# Tuning a nanobody against a bacterial plasmid stabilization protein

The target is a bacterial plasmid stabilization system protein: MPAVVRPTSAACADLLAAHDWYEHQSPGLGKDFVRMADAAFAGITRQPLLFPPVHRGLRRVLLRRFPYAVYYRVDDDAIRVIAVLHTAMDLGRLGER

The starting nanobody, numbered sequentially along its chain: QVQLVESGGALVQPGGSLRLSCAASGFTFPIDVARWYRQAPGKEREWVAGMILALGVTSYEDSVKGRFTISRDDARNTVYLQMNSLKPEDTAVYYCNVWSNGEYWGQGTQVTVSS

The predicted pose of the binder on its target:
């Protein structure tokens, strides 16, 4: 299985925006968000095919403690994280990716 | 006292390279996120690059992608911006921005790309 999680540019922007938003709510929350995202990435790396695709090869993992989901695809040589979005957000935003 | 000191700005010819440094000192907490911004005369400050340190995740503004690289040295608590294939439109004051239990800004370093 691919050992490397490679977030797209858009997914990196998602993570940075979420970090900033939580830091503005309370100092240290952005760090906690990043820790939960890191744990999710580690889980995806260990078992990239554990959960079935939710739509057209796209897979999803929920973060602990935070209402965010990591959306990813598994390629031959990489795991591409295409979005990290609040679970209440319009999934139409994934089509822009 | 908390300090962010940018350095490495210079006058350089088009096609040249520069490496900017952002040295952090006096921080009680680790840096979580680092970003570079730039501001050209008469323009709004714009985001250039960002990094989530714990994840090693980086993101770039489209016009610098493939030319600029954000990186860090944990031992020196320093963030870098390697700028290659510089163009006149890269001329700006470059600012370091970090998050460490709060948001902090440096004072900027001038980059001028001119023949």

All structures and outcomes here are computed predictions, and none is measured.

## Variant 1

The nanobody receives R35N, I52L, L55H and N101D. In CDR1, Arg35 forms a salt bridge with target Asp20 and hydrogen-bonds to the backbone of target Leu16. In CDR2, Ile52 and Leu55 cover a hydrophobic patch around target Leu15 and Val34, while Asn101 in CDR3 only grazes the target.

Predicted affinity falls sharply, and no reliable complex emerges. Shortening the arginine while placing polar histidine on that patch may cost too much. The starting design remains the incumbent.

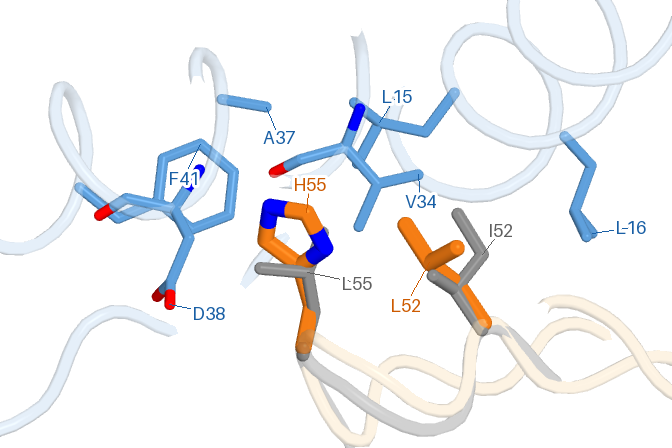
L55H and I52L, overlaid on the earlier pose near target Leu15, Leu16 and Val34, with old side chains gray, new ones orange and target residues blue. These views use one predicted model apiece and draw its polar contacts as dashes; the discussion ignores those that don't recur across predictions.

## Variant 2

Next come V33L, M51Y and I52L. Binder Val33 rests on target Leu16 and His19, Met51 brushes target Leu16, and Ile52 touches target Leu15, Leu16 and Val34.

This combination is predicted to bind far worse and is dropped. Its placement is uncertain, but since all three residues stay largely hydrophobic, size or shape is the likelier problem.

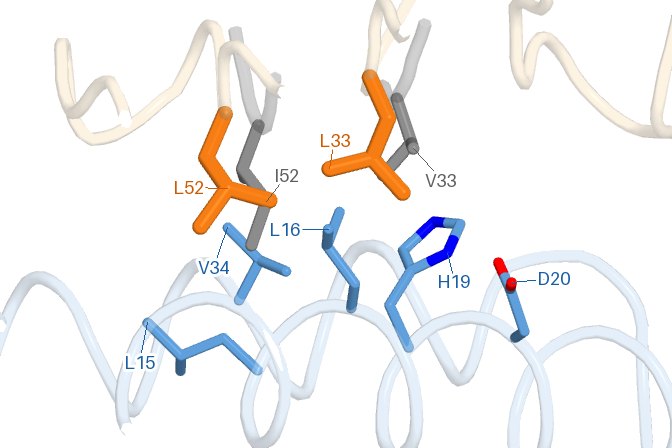
I52L and V33L beside target Leu15, Leu16, His19 and Val34.

## Variant 3

The mutations are D32Y, V33I and A54V. Binder Asp32 lies against target His19 and Lys31, close to the like charge of target Glu23. Val33 contacts target Leu16 and His19, and Ala54 skims target Val34.

Predicted affinity rises, making this the incumbent. Tyr32 hydrogen-bonds to target His19 and packs against it, Lys31 and Val34. Ile33 keeps valine's partners, and Val54 stays peripheral. Binder Ile52 gains target Cys12 and Ser59 gains a hydrogen bond to target Ser9, while Ile52 and Leu55 lose target Val34 and Val57 loses target Leu15. Replacing a repelled charge with an aromatic ring plausibly helps, although no mutation is tested alone.

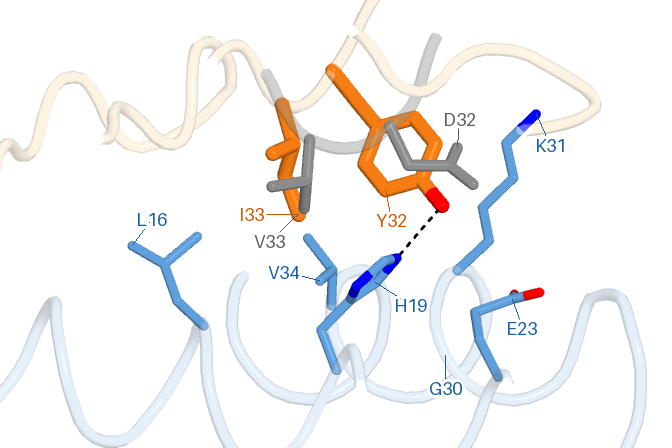
D32Y and V33I with target Leu16, His19, Glu23, Lys31 and Val34.

## Variant 4

This variant combines Y32F, I33G, R35E and S59G. Binder Tyr32 hydrogen-bonds to target His19, Ile33 covers target Leu16, and Arg35 pairs with target Asp20. Ser59, in CDR2, hydrogen-bonds to target Ser9 and sits against Cys12 and Ala13.

The set is expected to reduce affinity greatly, so the incumbent stays. No dependable pose is found. The mutations remove hydroxyls and hydrophobic bulk, and Glu35 would probably repel target Asp20.

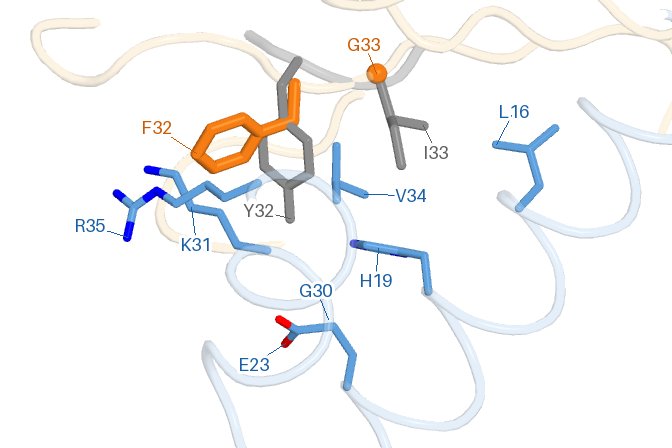
Y32F and I33G, overlaid on the earlier pose near target Leu16, His19 and Lys31.

## Variant 5

Here the nanobody takes I33F, T58F and S59T. Ile33 lies on target Leu16 and His19, Thr58 lightly touches target Ser9 and Cys12, and Ser59 hydrogen-bonds to target Ser9.

These mutations are predicted to diminish binding severely and are discarded. The complex cannot be placed reliably. A ring at 33 or an extra methyl at 59 may crowd a close fit against the target helix.

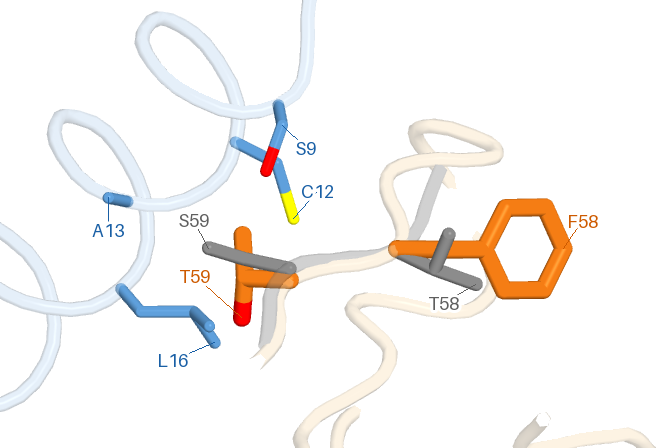
S59T and T58F, overlaid on the earlier pose near target Ser9, Cys12 and Ala13.

## Variant 6

Y32H, I33T, V57Q and T58I are applied together. Binder Tyr32 and Ile33 both contact target His19, Val57 meets target Pro7 and Cys12, and Thr58 sits at the rim.

Predicted affinity falls steeply, leaving the incumbent in place. With no trustworthy pose, one can only infer that making three packing residues more polar weakens the hydrophobic contact.

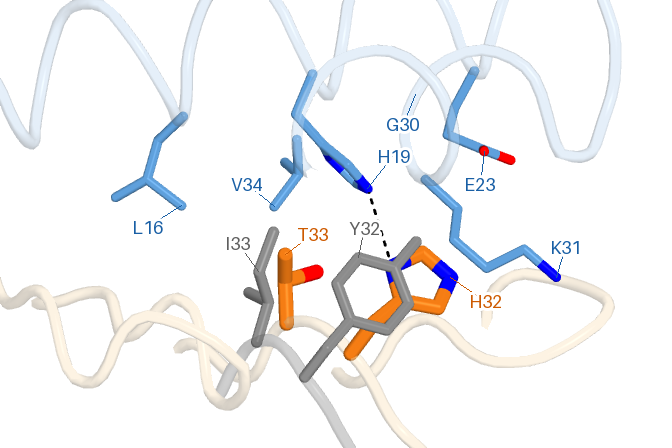
Y32H and I33T near target Leu16, His19, Lys31 and Val34.

## Variant 7

The mutations are I33M, I52E, T58Y and W99S. Binder Ile33 and Ile52 share target Leu16, with Ile52 also reaching Cys12 and Leu15. Thr58 is marginal, and Trp99 in CDR3 leans on target His19 and Glu23.

The variant is predicted to bind much worse and is set aside. It adopts no clear pose. Burying glutamate among leucines is usually costly, and serine cannot replace the broad face of tryptophan.

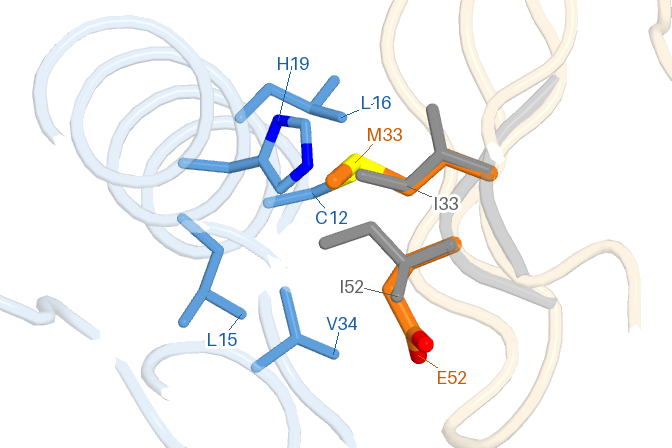
I52E and I33M, overlaid on the earlier pose near target Cys12, Leu15 and Leu16.

## Variant 8

This variant carries F29D, I52V, L53I and V57T. Binder Phe29, in CDR1, and Leu53 have no lasting target contact. Ile52 touches target Cys12, Leu15 and Leu16, and Val57 touches target Pro7 and Cys12.

The set is expected to enhance affinity and becomes the incumbent. Asp29 forms a salt bridge with target Lys31. Val52 retains only target Leu16, Thr57 keeps valine's partners, and Ile53 still makes no steady contact. Binder Arg35 now packs against target Leu16, and Leu55 against target Leu15. The new charge pair may contribute, as may a closer seating around the smaller Val52.

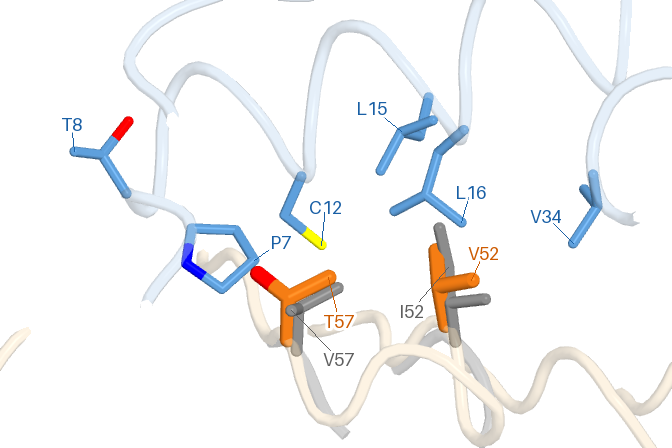
I52V and V57T with target Pro7, Cys12, Leu15 and Leu16.

## Variant 9

Now come D29Y, L55N, T57A and T58I. Binder Asp29 pairs with target Lys31, Leu55 nestles against target Leu15, Asp38 and Phe41, Thr57 meets target Pro7 and Cys12, and Thr58 hardly engages.

Predicted affinity falls a long way, and the incumbent holds. The nanobody docks differently: Tyr29 lands on target Val4, Ala57 grazes target Leu16, and Asn55 and Ile58 have no stable partners. Losing both the salt bridge and the leucine's packing may unseat the earlier arrangement.

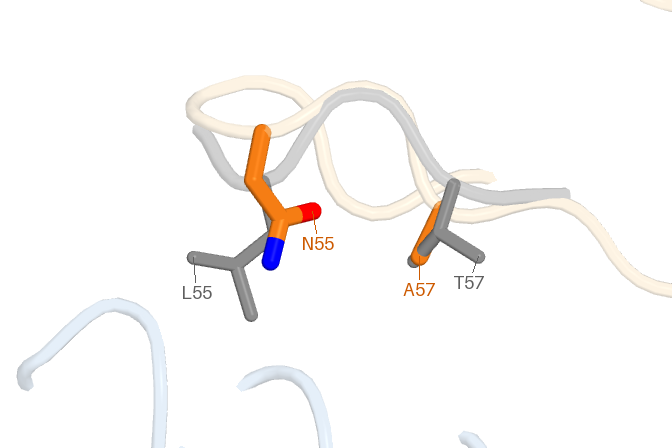
L55N and T57A, with the old binder overlaid on the new pose and no target residue near enough to draw.

## Variant 10

The nanobody receives I33E, R35G, V54S and T58I. Ile33 and Arg35 both press on target Leu16, and Arg35 also pairs with target Asp20. Val54 and Thr58 make only glancing contact.

The combination is predicted to diminish binding heavily and is not kept. No credible complex forms. Glu33 would put a charge on target Leu16, near acidic Asp20, just as the balancing arginine disappears.

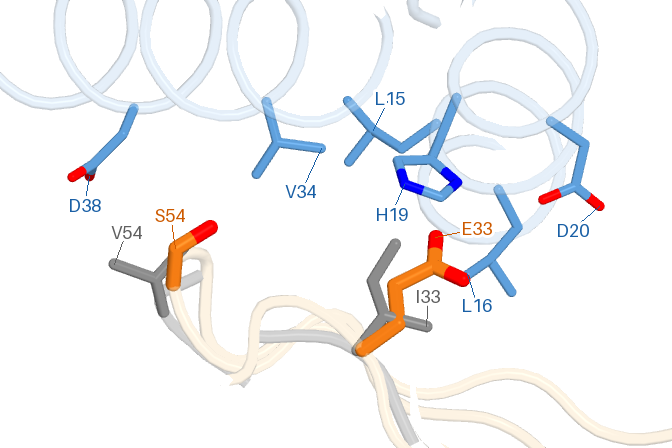
I33E and V54S, overlaid on the earlier pose near target Leu16, His19, Asp20 and Val34.

## Variant 11

G50S, L55A and T57G all lie in CDR2. Gly50 is just within reach of target Cys12 and Leu16, Leu55 contacts target Leu15, Asp38 and Phe41, and Thr57 contacts target Pro7 and Cys12.

A large reduction in affinity is expected, so the incumbent stands. The pose is unresolved. Alanine probably leaves the patch at target Leu15 and Phe41 uncovered, and serine may crowd position 50.

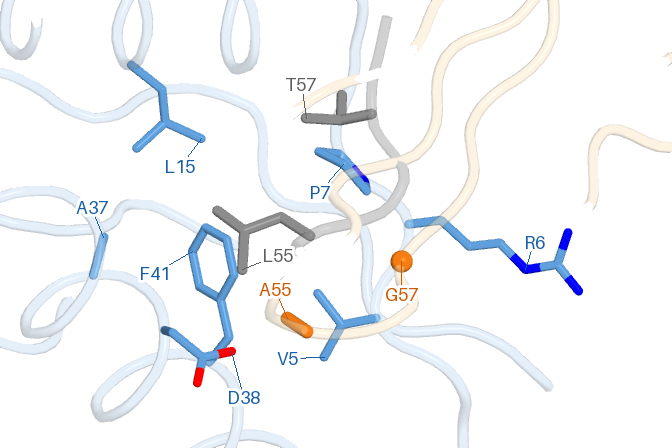
L55A and T57G near target Pro7, Leu15, Asp38 and Phe41.

## Variant 12

This variant brings I33V, R35N and S100A. Binder Ile33 touches target Leu16 and His19, Arg35 engages target Leu16 and Asp20, and Ser100 in CDR3 brushes target Lys31.

It is predicted to bind far worse, lacks a reliable pose and is dropped. Valine served at 33 in the starting design, but shrinking it along with Arg35 may leave target Leu16 too exposed.

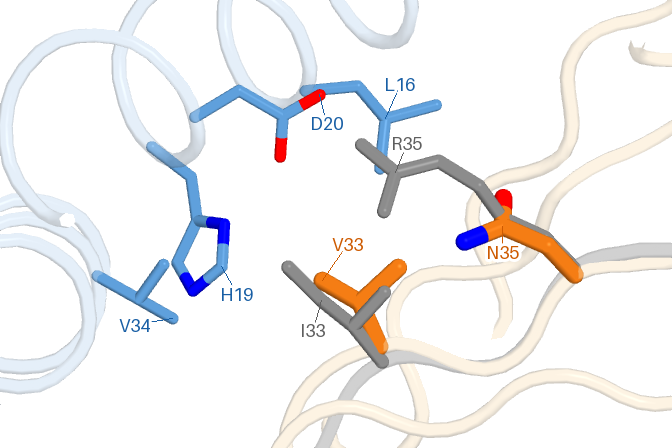
I33V and R35N, overlaid on the earlier pose near target Leu16, His19 and Asp20.

## Variant 13

The mutations are I33T, R35F and S59Q. Binder Ile33 and Arg35 flank target Leu16, while Ser59 hydrogen-bonds to target Ser9 and fits against Cys12 and Ala13.

Again predicted affinity falls sharply, and the incumbent is unchanged. No pose is dependable. Threonine offers less hydrophobic surface, phenylalanine cannot pair with target Asp20, and glutamine may be too long for serine's niche.

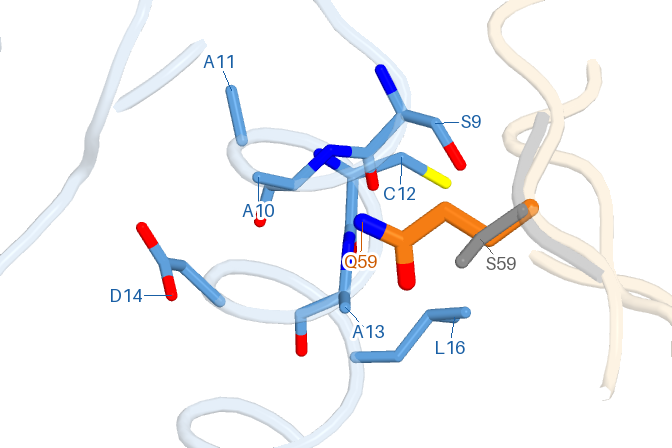
S59Q, overlaid on the earlier pose near target Ser9, Cys12 and Ala13.

## Variant 14

D29S, Y32D and G56K are tested together. Binder Asp29 pairs with target Lys31, Tyr32 spans target His19, Lys31 and Val34, and Gly56 has no regular partner.

Predicted affinity stays about level, and the incumbent is retained. Ser29 and Lys56 make no lasting contact, and Asp32 touches only target Lys31. Binder Val52 gains target Val34, while Arg35 stops packing on target Leu16. The contacts do not explain why these losses cost so little, which cautions against crediting earlier gains to Asp29 or Tyr32 alone.

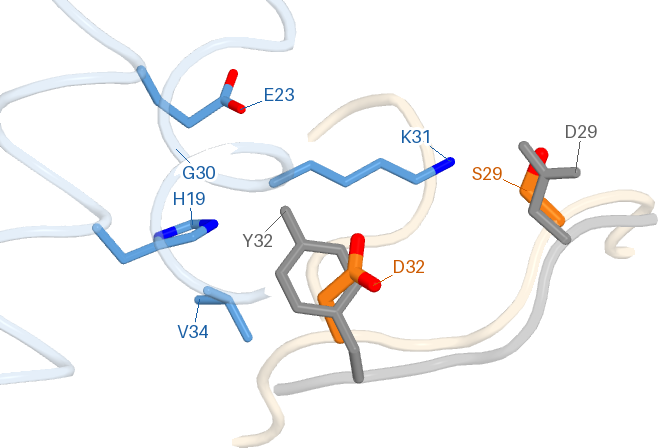
Y32D and D29S with target His19, Glu23, Lys31 and Val34.

## Variant 15

This set comprises Y32I, V54T, S59A and W99P. Binder Tyr32 and Ser59 hydrogen-bond to target His19 and Ser9, respectively. Val54 skims target Val34 and Asp38, and Trp99 covers target His19 and Glu23.

The mutations are expected to reduce affinity greatly and are discarded. Ile32 keeps target Lys31 and Val34 but loses His19, Ala59 packs without hydrogen bonds, and Pro99 reaches only target His19. Thr54 stays peripheral, and binder Arg35 no longer packs on target Leu16. Since variant 14 tolerates losing Tyr32, the changes at 59 and 99 are the stronger suspects.

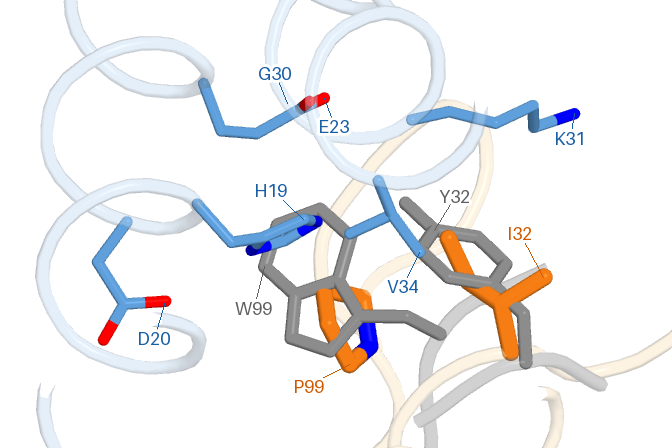
Y32I and W99P with target His19, Glu23, Lys31 and Val34.

## Variant 16

The nanobody takes R35S, T57G, T58F and W99F. Arg35 engages target Leu16 and Asp20, Thr57 meets target Pro7 and Cys12, Thr58 is at the rim, and Trp99 lies on target His19 and Glu23.

The variant is predicted to bind about equally well, so the incumbent remains. Phe99 preserves tryptophan's partners, suggesting that a smaller ring suffices. Ser35 has no steady contact, Gly57 and Phe58 only graze the target, and binder Ser59 loses a hydrogen bond to target Ser9. Nothing in the contacts accounts for this tolerance, but Arg35 appears dispensable in this setting.

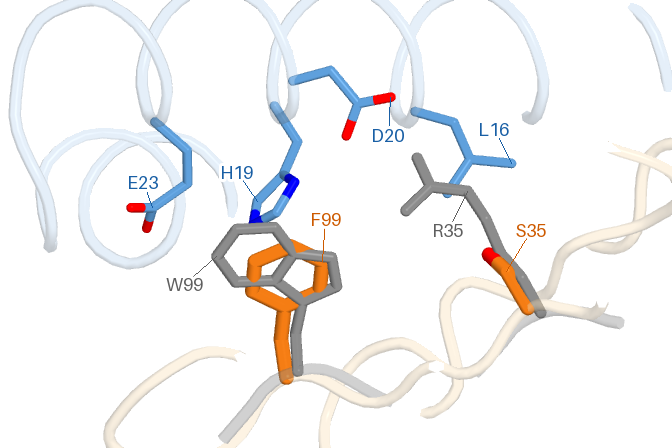
W99F and R35S with target Leu16, His19, Asp20 and Glu23.

## The resulting design

Variant 8 is the best overall, carrying F29D, D32Y, V33I, I52V, L53I, A54V and V57T. It is predicted to bind far better than the starting nanobody, with a confidently modelled interface.

Its sequence: QVQLVESGGALVQPGGSLRLSCAASGFTDPIYIARWYRQAPGKEREWVAGMVIVLGTTSYEDSVKGRFTISRDDARNTVYLQMNSLKPEDTAVYYCNVWSNGEYWGQGTQVTVSS

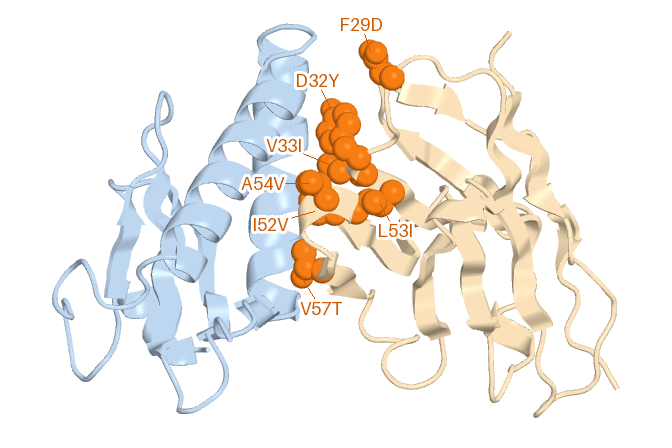
The whole final complex, with the target pale blue, the binder pale orange and side chains that differ from the start as orange spheres.

## What the target wants

The predictions favor hydrophobic cover over target Leu15, Leu16 and Phe41. That means isoleucine or valine at binder positions 33 and 52, and leucine at 55. They also favor a small serine at 59, facing target Ser9, and an aromatic ring at 99, against target His19 and Glu23.

Binder Asp29 and Arg35 complement target Lys31 and Asp20, Tyr32 suits target His19, and Thr57 fits target Pro7 and Cys12. Each can nonetheless be replaced in some combination with little predicted change.

The predictions disfavor charged, polar or reshaped side chains at 33 and 52, polar or shortened ones at 55, replacing Ser59, and losing the ring at 99. Because every variant changes several residues, these preferences are inferred from combinations.